Sequence changes in a nanobody directed at a DUF3820 family protein

The target is a DUF3820 family protein, a family named for a domain of unknown function; the sequence used here may be one domain of a longer protein.

Target sequence: MELHPDPRFLIDLVNARMPYGRFEGSWLTDLPVFYLEWFERQGWPSGKLGQQLATMYEIKINGLTRLLPPLIREHRQSSSGD

The binder is a nanobody of 115 residues.

Starting nanobody sequence: EVQLVESGGGLVQAGESLRLSCAASGSISSFQVVGWYRQPPGKQREGVAAILGNGLKNYAESVKGRFAISKANAKNTVYLQMNSLRPEDTAVYYCKVLKGVKTYWGQGTQVTVSS

Co-folded model of the target and the binder:
């Protein structure tokens, strides 16, 4: 049964940061739509990062971002209170 | 490669129900996002319902409480149960999936709701 997409994928997504570029260090979940649109036009990066960015784009354009805060609260590795 | 085929559309009276199906073919694996969209006559396409990979669902405000998205994993099929249909629900309905970095669209199925 292909019950679920990998539950770790979304957990990893809410814990991922942009590894380079103008928004290096930002949570992928916080990337502005215009930046994600740039990737959509130019091509997504290869590998997991590209899948994560494409997923964030779909989430934002479908109005699904309100579903992320519970996942963030439950699963984001907040190592600090800074 | 994913091919998507919608079915289940038709002509119904207001208040009736329809169940749309989106059957996926080809090499099937986990979808990150599956959505239903509709294009009313003379209007732009709009999102109706979506399901994330972990099963979380979202709906357009206009369909909340009336429509339900679901997935039958054994059949590689996503459904949209549409209850209490209204004339304003008249549209061509499309499914869209994100797999990897690619999105795939179905051909659409017409839903017509008469008063």
């Amino acid at each position: 049964m292909e019950l679920h997409p990998d539950p770790r994928f979304l957990i990893d997504l809410v814990n991922a940061r942009m590894p380079y570029g103008r928004f290096e260090g930002s949570w992928l979940t916080d990337l502005p739509v215009f930046y994600l649109e740039w990737f959509e036009r130019q091509g997504w990066p290869s590998g997991k990062l590209g899948q994560q960015l494409a997923t964030m784009y779909e989430i934002k354009i479908n109005g699904l971002t309100r579903l992320l805060p519970p996942l963030i609260r439950e699963h984001r590795q907040s190592s600090s209170g800074d | 490669e994913v091919q998507l085929v919608e079915s289940g559309g038709g002509l119904v009276q207001a208040g009736e129900s329809l169940r749309l199906s989106c059957a996926a073919s080809g090499s099937i694996s986990s979808f990150q996002v599956v959505g239903w969209y509709r294009q009313p006559p003379g209007k732009q396409r709009e999102g109706v319902a979506a399901i994330l990979g972990n099963g979380l669902k979202n709906y357009a405000e206009s369909v909340k409480g009336r429509f339900a998205i679901s997935k039958a994993n054994a059949k590689n099929t996503v459904y949209l149960q549409m209850n209490s249909l209204r004339p304003e629900d008249t549209a061509v309905y499309y499914c869209k999936v994100l797999k990897g970095v690619k999105t795939y669209w179905g051909q659409g199925t017409q839903v017509t709701v008469s008063s």

Both chains are numbered sequentially from their first residue, so nanobody positions do not follow an antibody numbering scheme. The structures and the effects on binding described here are all computed; none has been measured in an experiment.

The target site is mostly helical. Its greasy part comprises F9, L10, I59, L64, L67 and L71, and its polar part includes T55, E58, N62 and R66. The loop residues H4, P5, D6, W44 and G63 lie at the edges. In the starting model, CDR2 of the nanobody covers much of the leucine-rich surface: A50 packs against L64, L52 sits among L10, I59, L64 and L67, and L56 meets L67 and L71. N58, also in CDR2, hydrogen-bonds to R66 and to the backbone of G63. From CDR1, Q32 packs against F9 and hydrogen-bonds to T55, while V33 touches E58. In CDR3, K96 forms a salt bridge with E58, L98 packs on A54, T55 and E58, and V101 reaches W44, G50, Q51 and A54. Framework residue Y37 hydrogen-bonds to N62. Each variant below is compared with the baseline, meaning the best design so far.

1. Variant 1 carries the CDR2 mutation N54D, which is expected to enhance affinity relative to the starting design. N54 packs against target L10, whereas D54 has no steady target contact. The exchange adds a negative charge at nearly constant size, but the modelled contacts do not explain the gain. N54D is carried forward into the baseline.

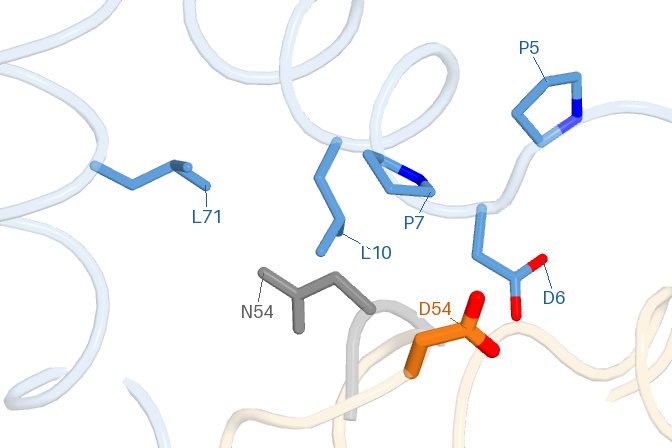
Close-up of N54D, with the old side chain in gray, the new one in orange and target residues P5, D6, P7, L10 and L71 in blue. Only one of the repeated predictions is pictured each time, with dashes for its possible hydrogen bonds; the discussion ignores those that don't recur across predictions.

2. Variant 2 combines K57R in CDR2 with G100A in CDR3, and the pair is expected to reduce affinity. K57 lies at the margin of L67; R57 keeps a similarly light contact and also approaches L64. G100 only grazes Q51 and A54, while A100 packs on Q51. The added contact brings no predicted benefit, and the two mutations cannot be separated here. The baseline is unchanged.

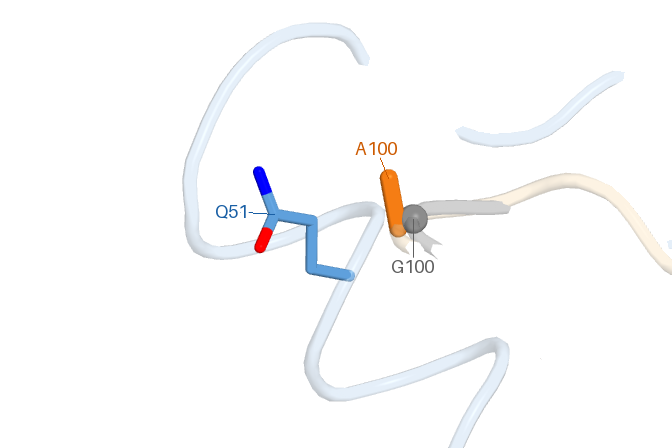
Close-up of G100A, with target residue Q51.

3. Variant 3 introduces G53I in CDR2 and is expected to leave affinity about the same. G53 has only a slight contact with L10, against which I53 packs more fully. Neighboring D54 now touches P7 and L10, but T103 in CDR3 loses its packing on E58. The gains and the loss may offset one another. The mutation is not carried forward.

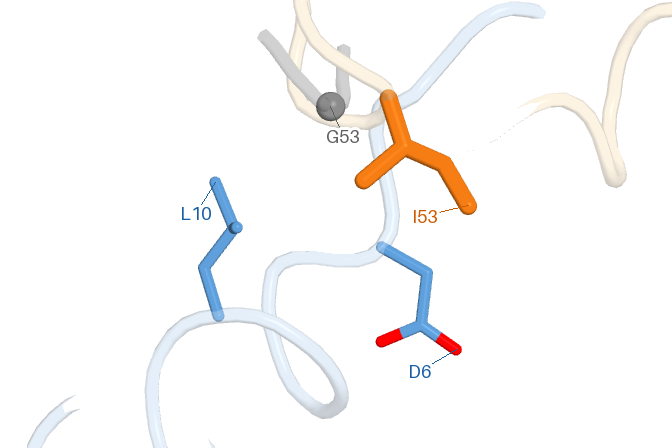
Close-up of G53I, with target residues D6 and L10.

4. Variant 4 replaces a CDR1 phenylalanine through F31N, and this is expected to reduce affinity strongly. F31 has no steady contact with the target in the baseline, and the variant's binding arrangement cannot be modelled with confidence. The mutation swaps a large aromatic side chain for a smaller polar one, but direct contacts do not show why that matters so much. F31 is retained.

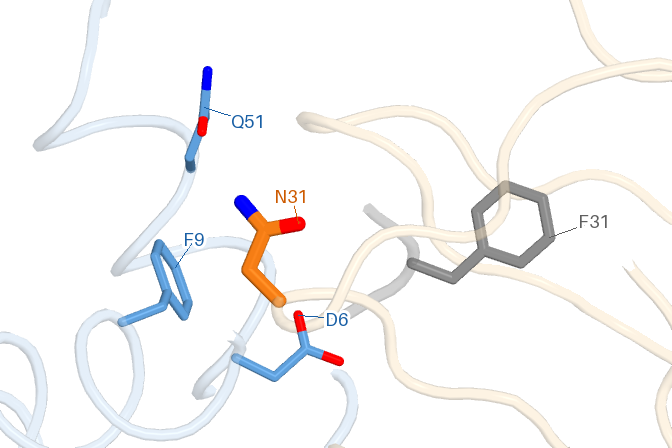
Close-up of F31N, laid onto the earlier design's pose, with target residues D6, F9 and Q51.

5. Variant 5 carries Y59G at the end of CDR2, and no real change in affinity is expected. The Y59 side chain comes only marginally close to R66, and G59 has no steady target contact. Removing the aromatic ring therefore appears to cost little at the interface. The baseline keeps Y59.

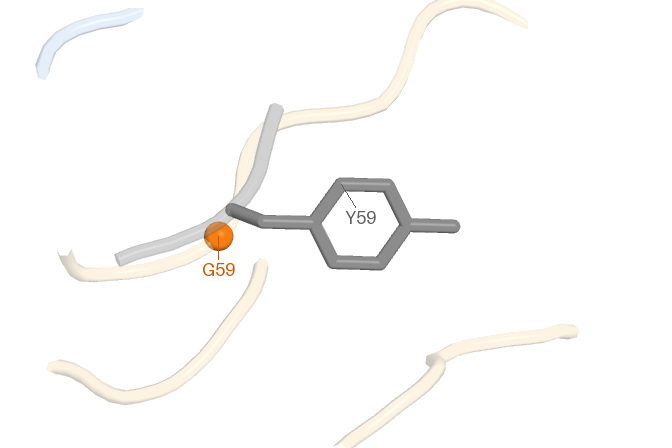
Close-up of Y59G; no target residue is close enough to be drawn.

6. Variant 6 places tyrosine in CDR1 through Q32Y, a mutation expected to reduce affinity. Q32 packs on F9 and T55 and hydrogen-bonds to T55. Y32 stays on F9 and adds L10, but both contacts with T55 disappear. The likely reason is that extra aromatic packing does not make up for the lost polar contact. Q32 remains in the baseline.

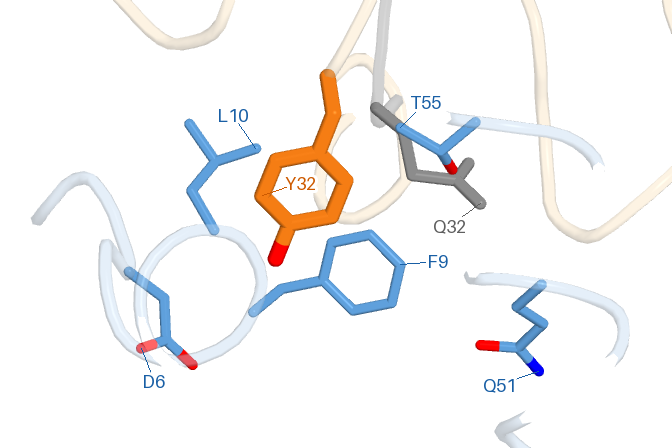
Close-up of Q32Y, with target residues D6, F9, L10, Q51 and T55.

7. Variant 7 tests S29R in CDR1, with affinity expected to stay about level. S29 lies at the fringe of the interface, lightly touching L3 and H4; R29 lightly touches P5 instead. A long, positively charged side chain thus finds no firm partner here, which fits the flat outcome. The baseline is unchanged.

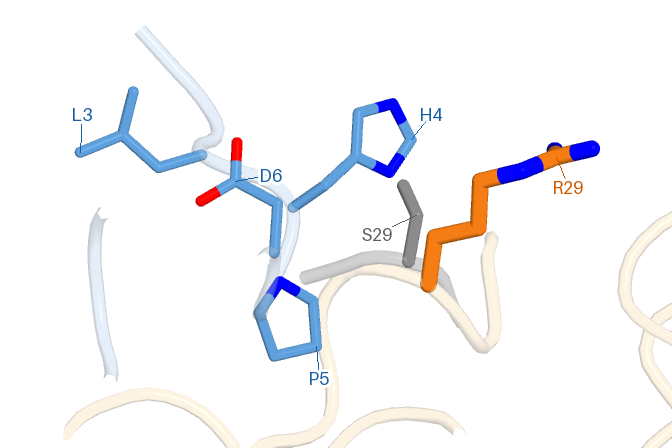
Close-up of S29R, with target residues L3, H4, P5 and D6.

8. Variant 8 returns to CDR3 with G100L, which is expected to reduce affinity strongly. G100 makes only light contact with Q51 and A54, whereas L100 packs on Q51. More contact again fails to help, and the bulk of leucine is a plausible cause. The baseline still carries G100.

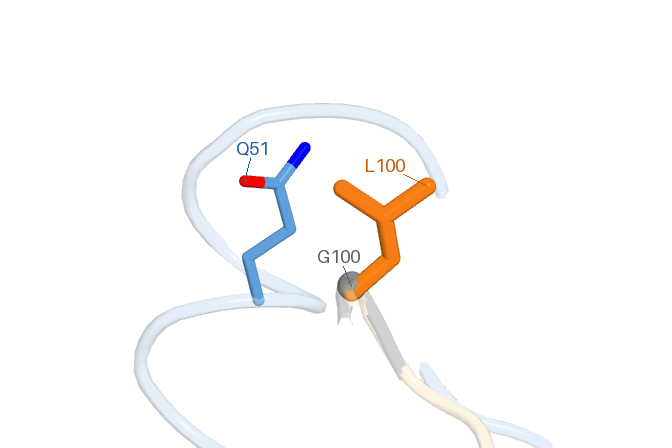
Close-up of G100L, with target residue Q51.

9. Variant 9 joins D54Y in CDR2 to K96H in CDR3, and together they are expected to reduce affinity strongly. D54 has no steady contact, while Y54 spreads over P5, P7, L10 and L71. Y37 also packs on N62, L52 regains L67, and the N73 side chain hydrogen-bonds to the backbone of L3. Against these gains, the K96 salt bridge with E58 becomes a hydrogen bond from H96. Losing that charge pairing may contribute, but the two mutations are not tested apart. Neither enters the baseline.

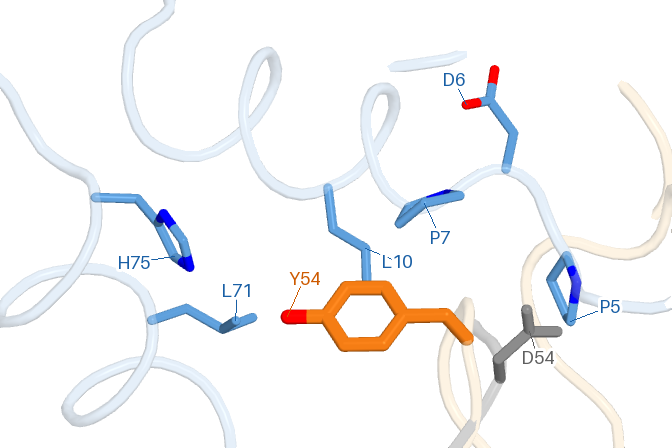
Close-up of D54Y, with target residues P5, D6, P7, L10, L71 and H75.

10. Variant 10 carries V33I in CDR1, and the mutation is expected to enhance affinity. V33 packs on E58; I33 keeps that contact and adds L64, while L52 in CDR2 also packs on L67. The slightly larger aliphatic side chain probably fills more of the greasy surface near L64. V33I joins N54D in the baseline.

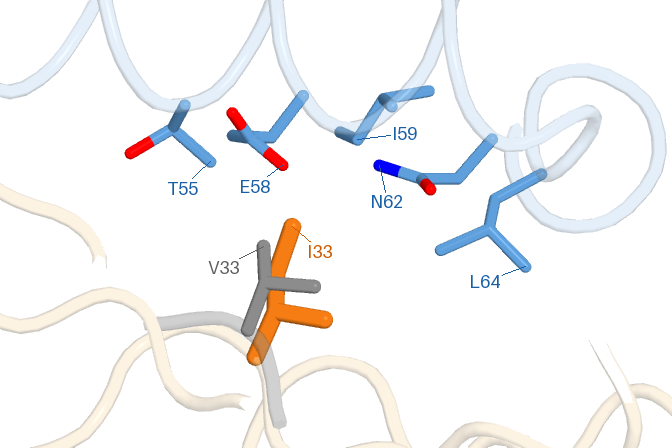
Close-up of V33I, with target residues T55, E58, I59, N62 and L64.

11. Variant 11 pairs N58Y in CDR2 with T103K in CDR3, and the combination is expected to reduce affinity strongly. N58 packs on L64 and L67 and hydrogen-bonds to R66; Y58 keeps the packing but loses that hydrogen bond. K103 still packs on E58 and gains a salt bridge with it. D54 picks up P7, while Q32 loses its hydrogen bond to T55. The lost polar contacts may outweigh the new charge pair, although the share of each mutation is unknown. The baseline retains N58 and T103.

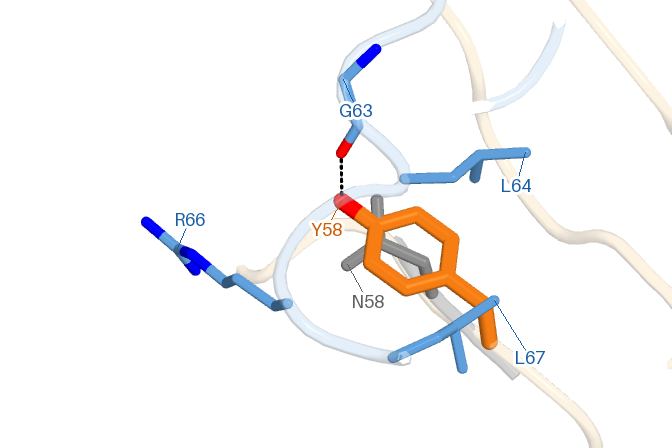
Close-up of N58Y, with target residues G63, L64, R66 and L67.

12. Variant 12 combines Q32V in CDR1 with L52E in CDR2, and a strong reduction in affinity is expected. In the baseline, Q32 packs on F9 and hydrogen-bonds to T55, and L52 packs on L10, I59 and L67. No reliable arrangement is predicted for the variant, so its new contacts cannot be read. One mutation removes a polar group and the other puts a negative charge on a greasy surface; this pair alone does not apportion the effect. The baseline stands.

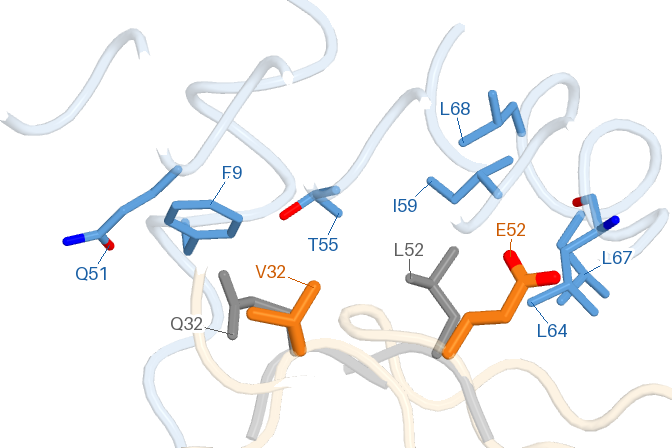
Close-up of L52E and Q32V, laid onto the earlier design's pose, with target residues F9, Q51, T55, I59, L64, L67 and L68.

13. Variant 13 changes a small CDR2 residue through A50N, which is expected to reduce affinity strongly. Both A50 and N50 pack on L64, yet the surroundings differ: Q32 loses its hydrogen bond to T55, I33 loses L64 and T103 loses E58, while D54 gains P7. A larger, polar side chain probably suits the space beside L64 poorly. A50 is kept.

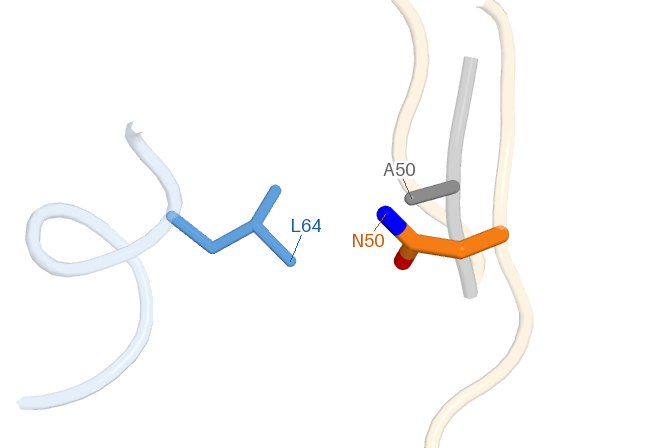
Close-up of A50N, with target residue L64.

14. Variant 14 puts proline into CDR3 through L98P, and this is expected to reduce affinity strongly. L98 packs on T55 and E58; P98 keeps only E58, and the whole binding pose shifts. A50 moves from L64 to N62, L52 loses I59, and Q32 loses its hydrogen bond to T55. In return, the K57 backbone hydrogen-bonds to R66 and the N58 side chain to the backbone of N62. Proline's smaller, rigid side chain is a likely reason for the disruption. The baseline keeps L98.

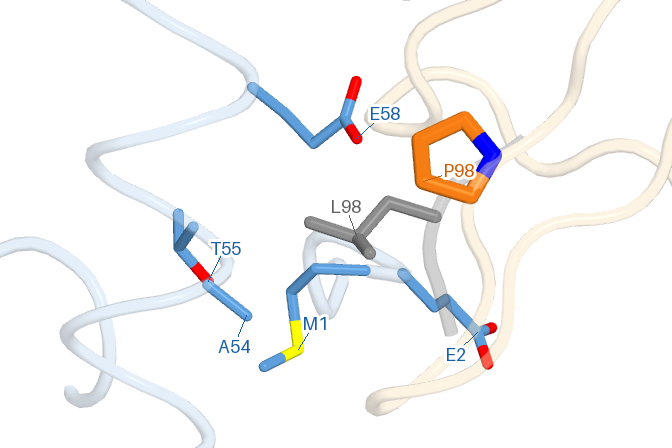
Close-up of L98P, with target residues M1, E2, A54, T55 and E58.

15. Variant 15 carries L52E alone, and it too is expected to reduce affinity strongly. L52 packs on L10, I59 and L67, whereas the model gives no dependable placement for E52. A charged side chain is a poor match for these aliphatic neighbors. This mutation is therefore sufficient for a large predicted loss without Q32V, whose own effect remains unresolved. L52 stays.

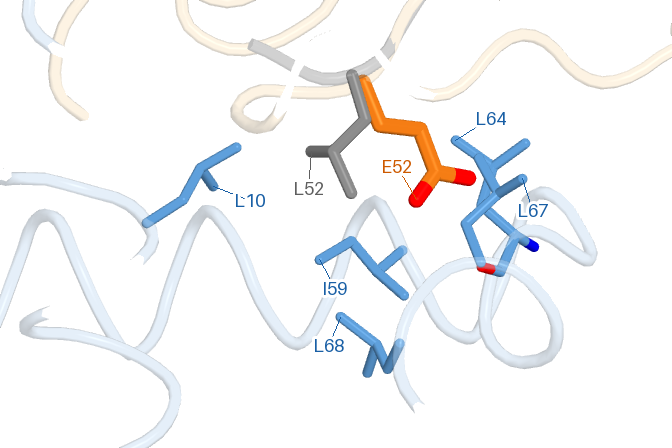
Close-up of L52E, laid onto the earlier design's pose, with target residues L10, I59, L64, L67 and L68.

16. Variant 16 brings G53I in CDR2 together with K99W in CDR3, and the pair is expected to enhance affinity. G53 only skims L10, while I53 packs on P5, D6, P7 and L10. K99 has no steady contact, but W99 packs on H4. The S30 side chain gains a hydrogen bond to the backbone of P5, and D54 packs on L10; L52 loses I59 and T103 loses E58. Wider nonpolar coverage at this edge may explain the gain. G53I alone is roughly neutral in variant 3, but that test precedes V33I, so the credit cannot be assigned to K99W. Both mutations are carried forward.

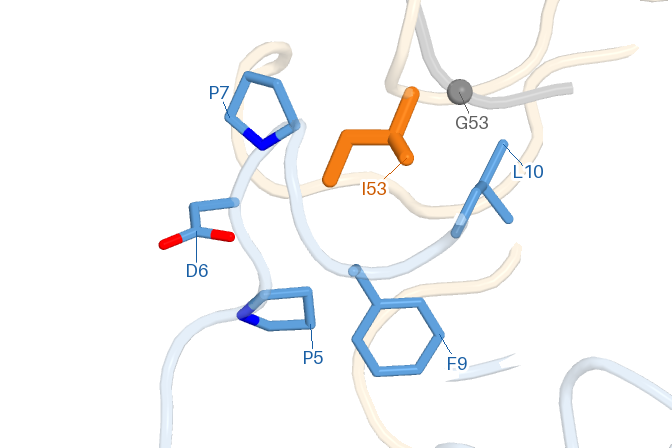
Close-up of G53I, with target residues P5, D6, P7, F9 and L10.

The best design is variant 16, which carries N54D, V33I, G53I and K99W. Relative to the starting nanobody, it is expected to enhance affinity strongly, and its modelled interface is confident.

Final nanobody sequence: EVQLVESGGGLVQAGESLRLSCAASGSISSFQIVGWYRQPPGKQREGVAAILIDGLKNYAESVKGRFAISKANAKNTVYLQMNSLRPEDTAVYYCKVLWGVKTYWGQGTQVTVSS

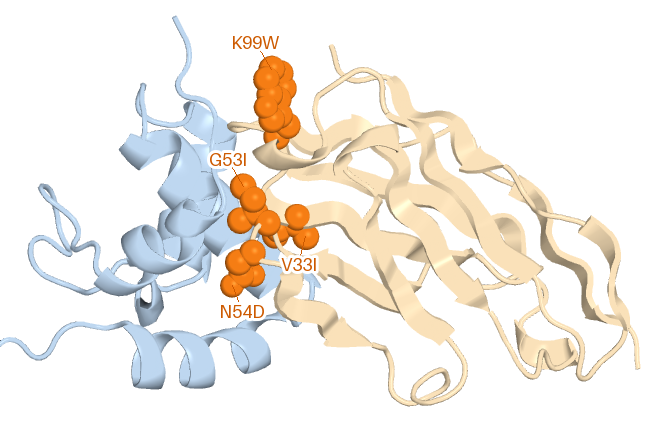
The whole final complex, with the target in pale blue, the nanobody in pale orange and the side chains that differ from the start as orange spheres.

For this target, the predictions favor a greasy CDR2 center flanked by well-placed polar groups. Position 52 needs an aliphatic side chain such as leucine against L10 and L67, and a negative charge there is to be avoided. Position 50 favors small alanine over asparagine beside L64, and position 33 favors isoleucine over valine. In CDR3, L98 is preferred to proline against T55 and E58, and G100 is best left without a bulky side chain.

Among the polar positions, Q32 is favored over tyrosine and pairs with T55. K96 pairs with E58 and N58 with R66; keeping both is prudent, though their replacements are tested only alongside other mutations. At position 54, aspartate is preferred to asparagine for reasons the contacts leave open. Isoleucine at 53 and tryptophan at 99 are favored as a pair near P5 and H4. F31 also merits keeping despite lacking a steady target contact, while positions 29 and 59 tolerate the changes tried. Above all, added contact is not enough: several variants gain packing yet are predicted to bind less well.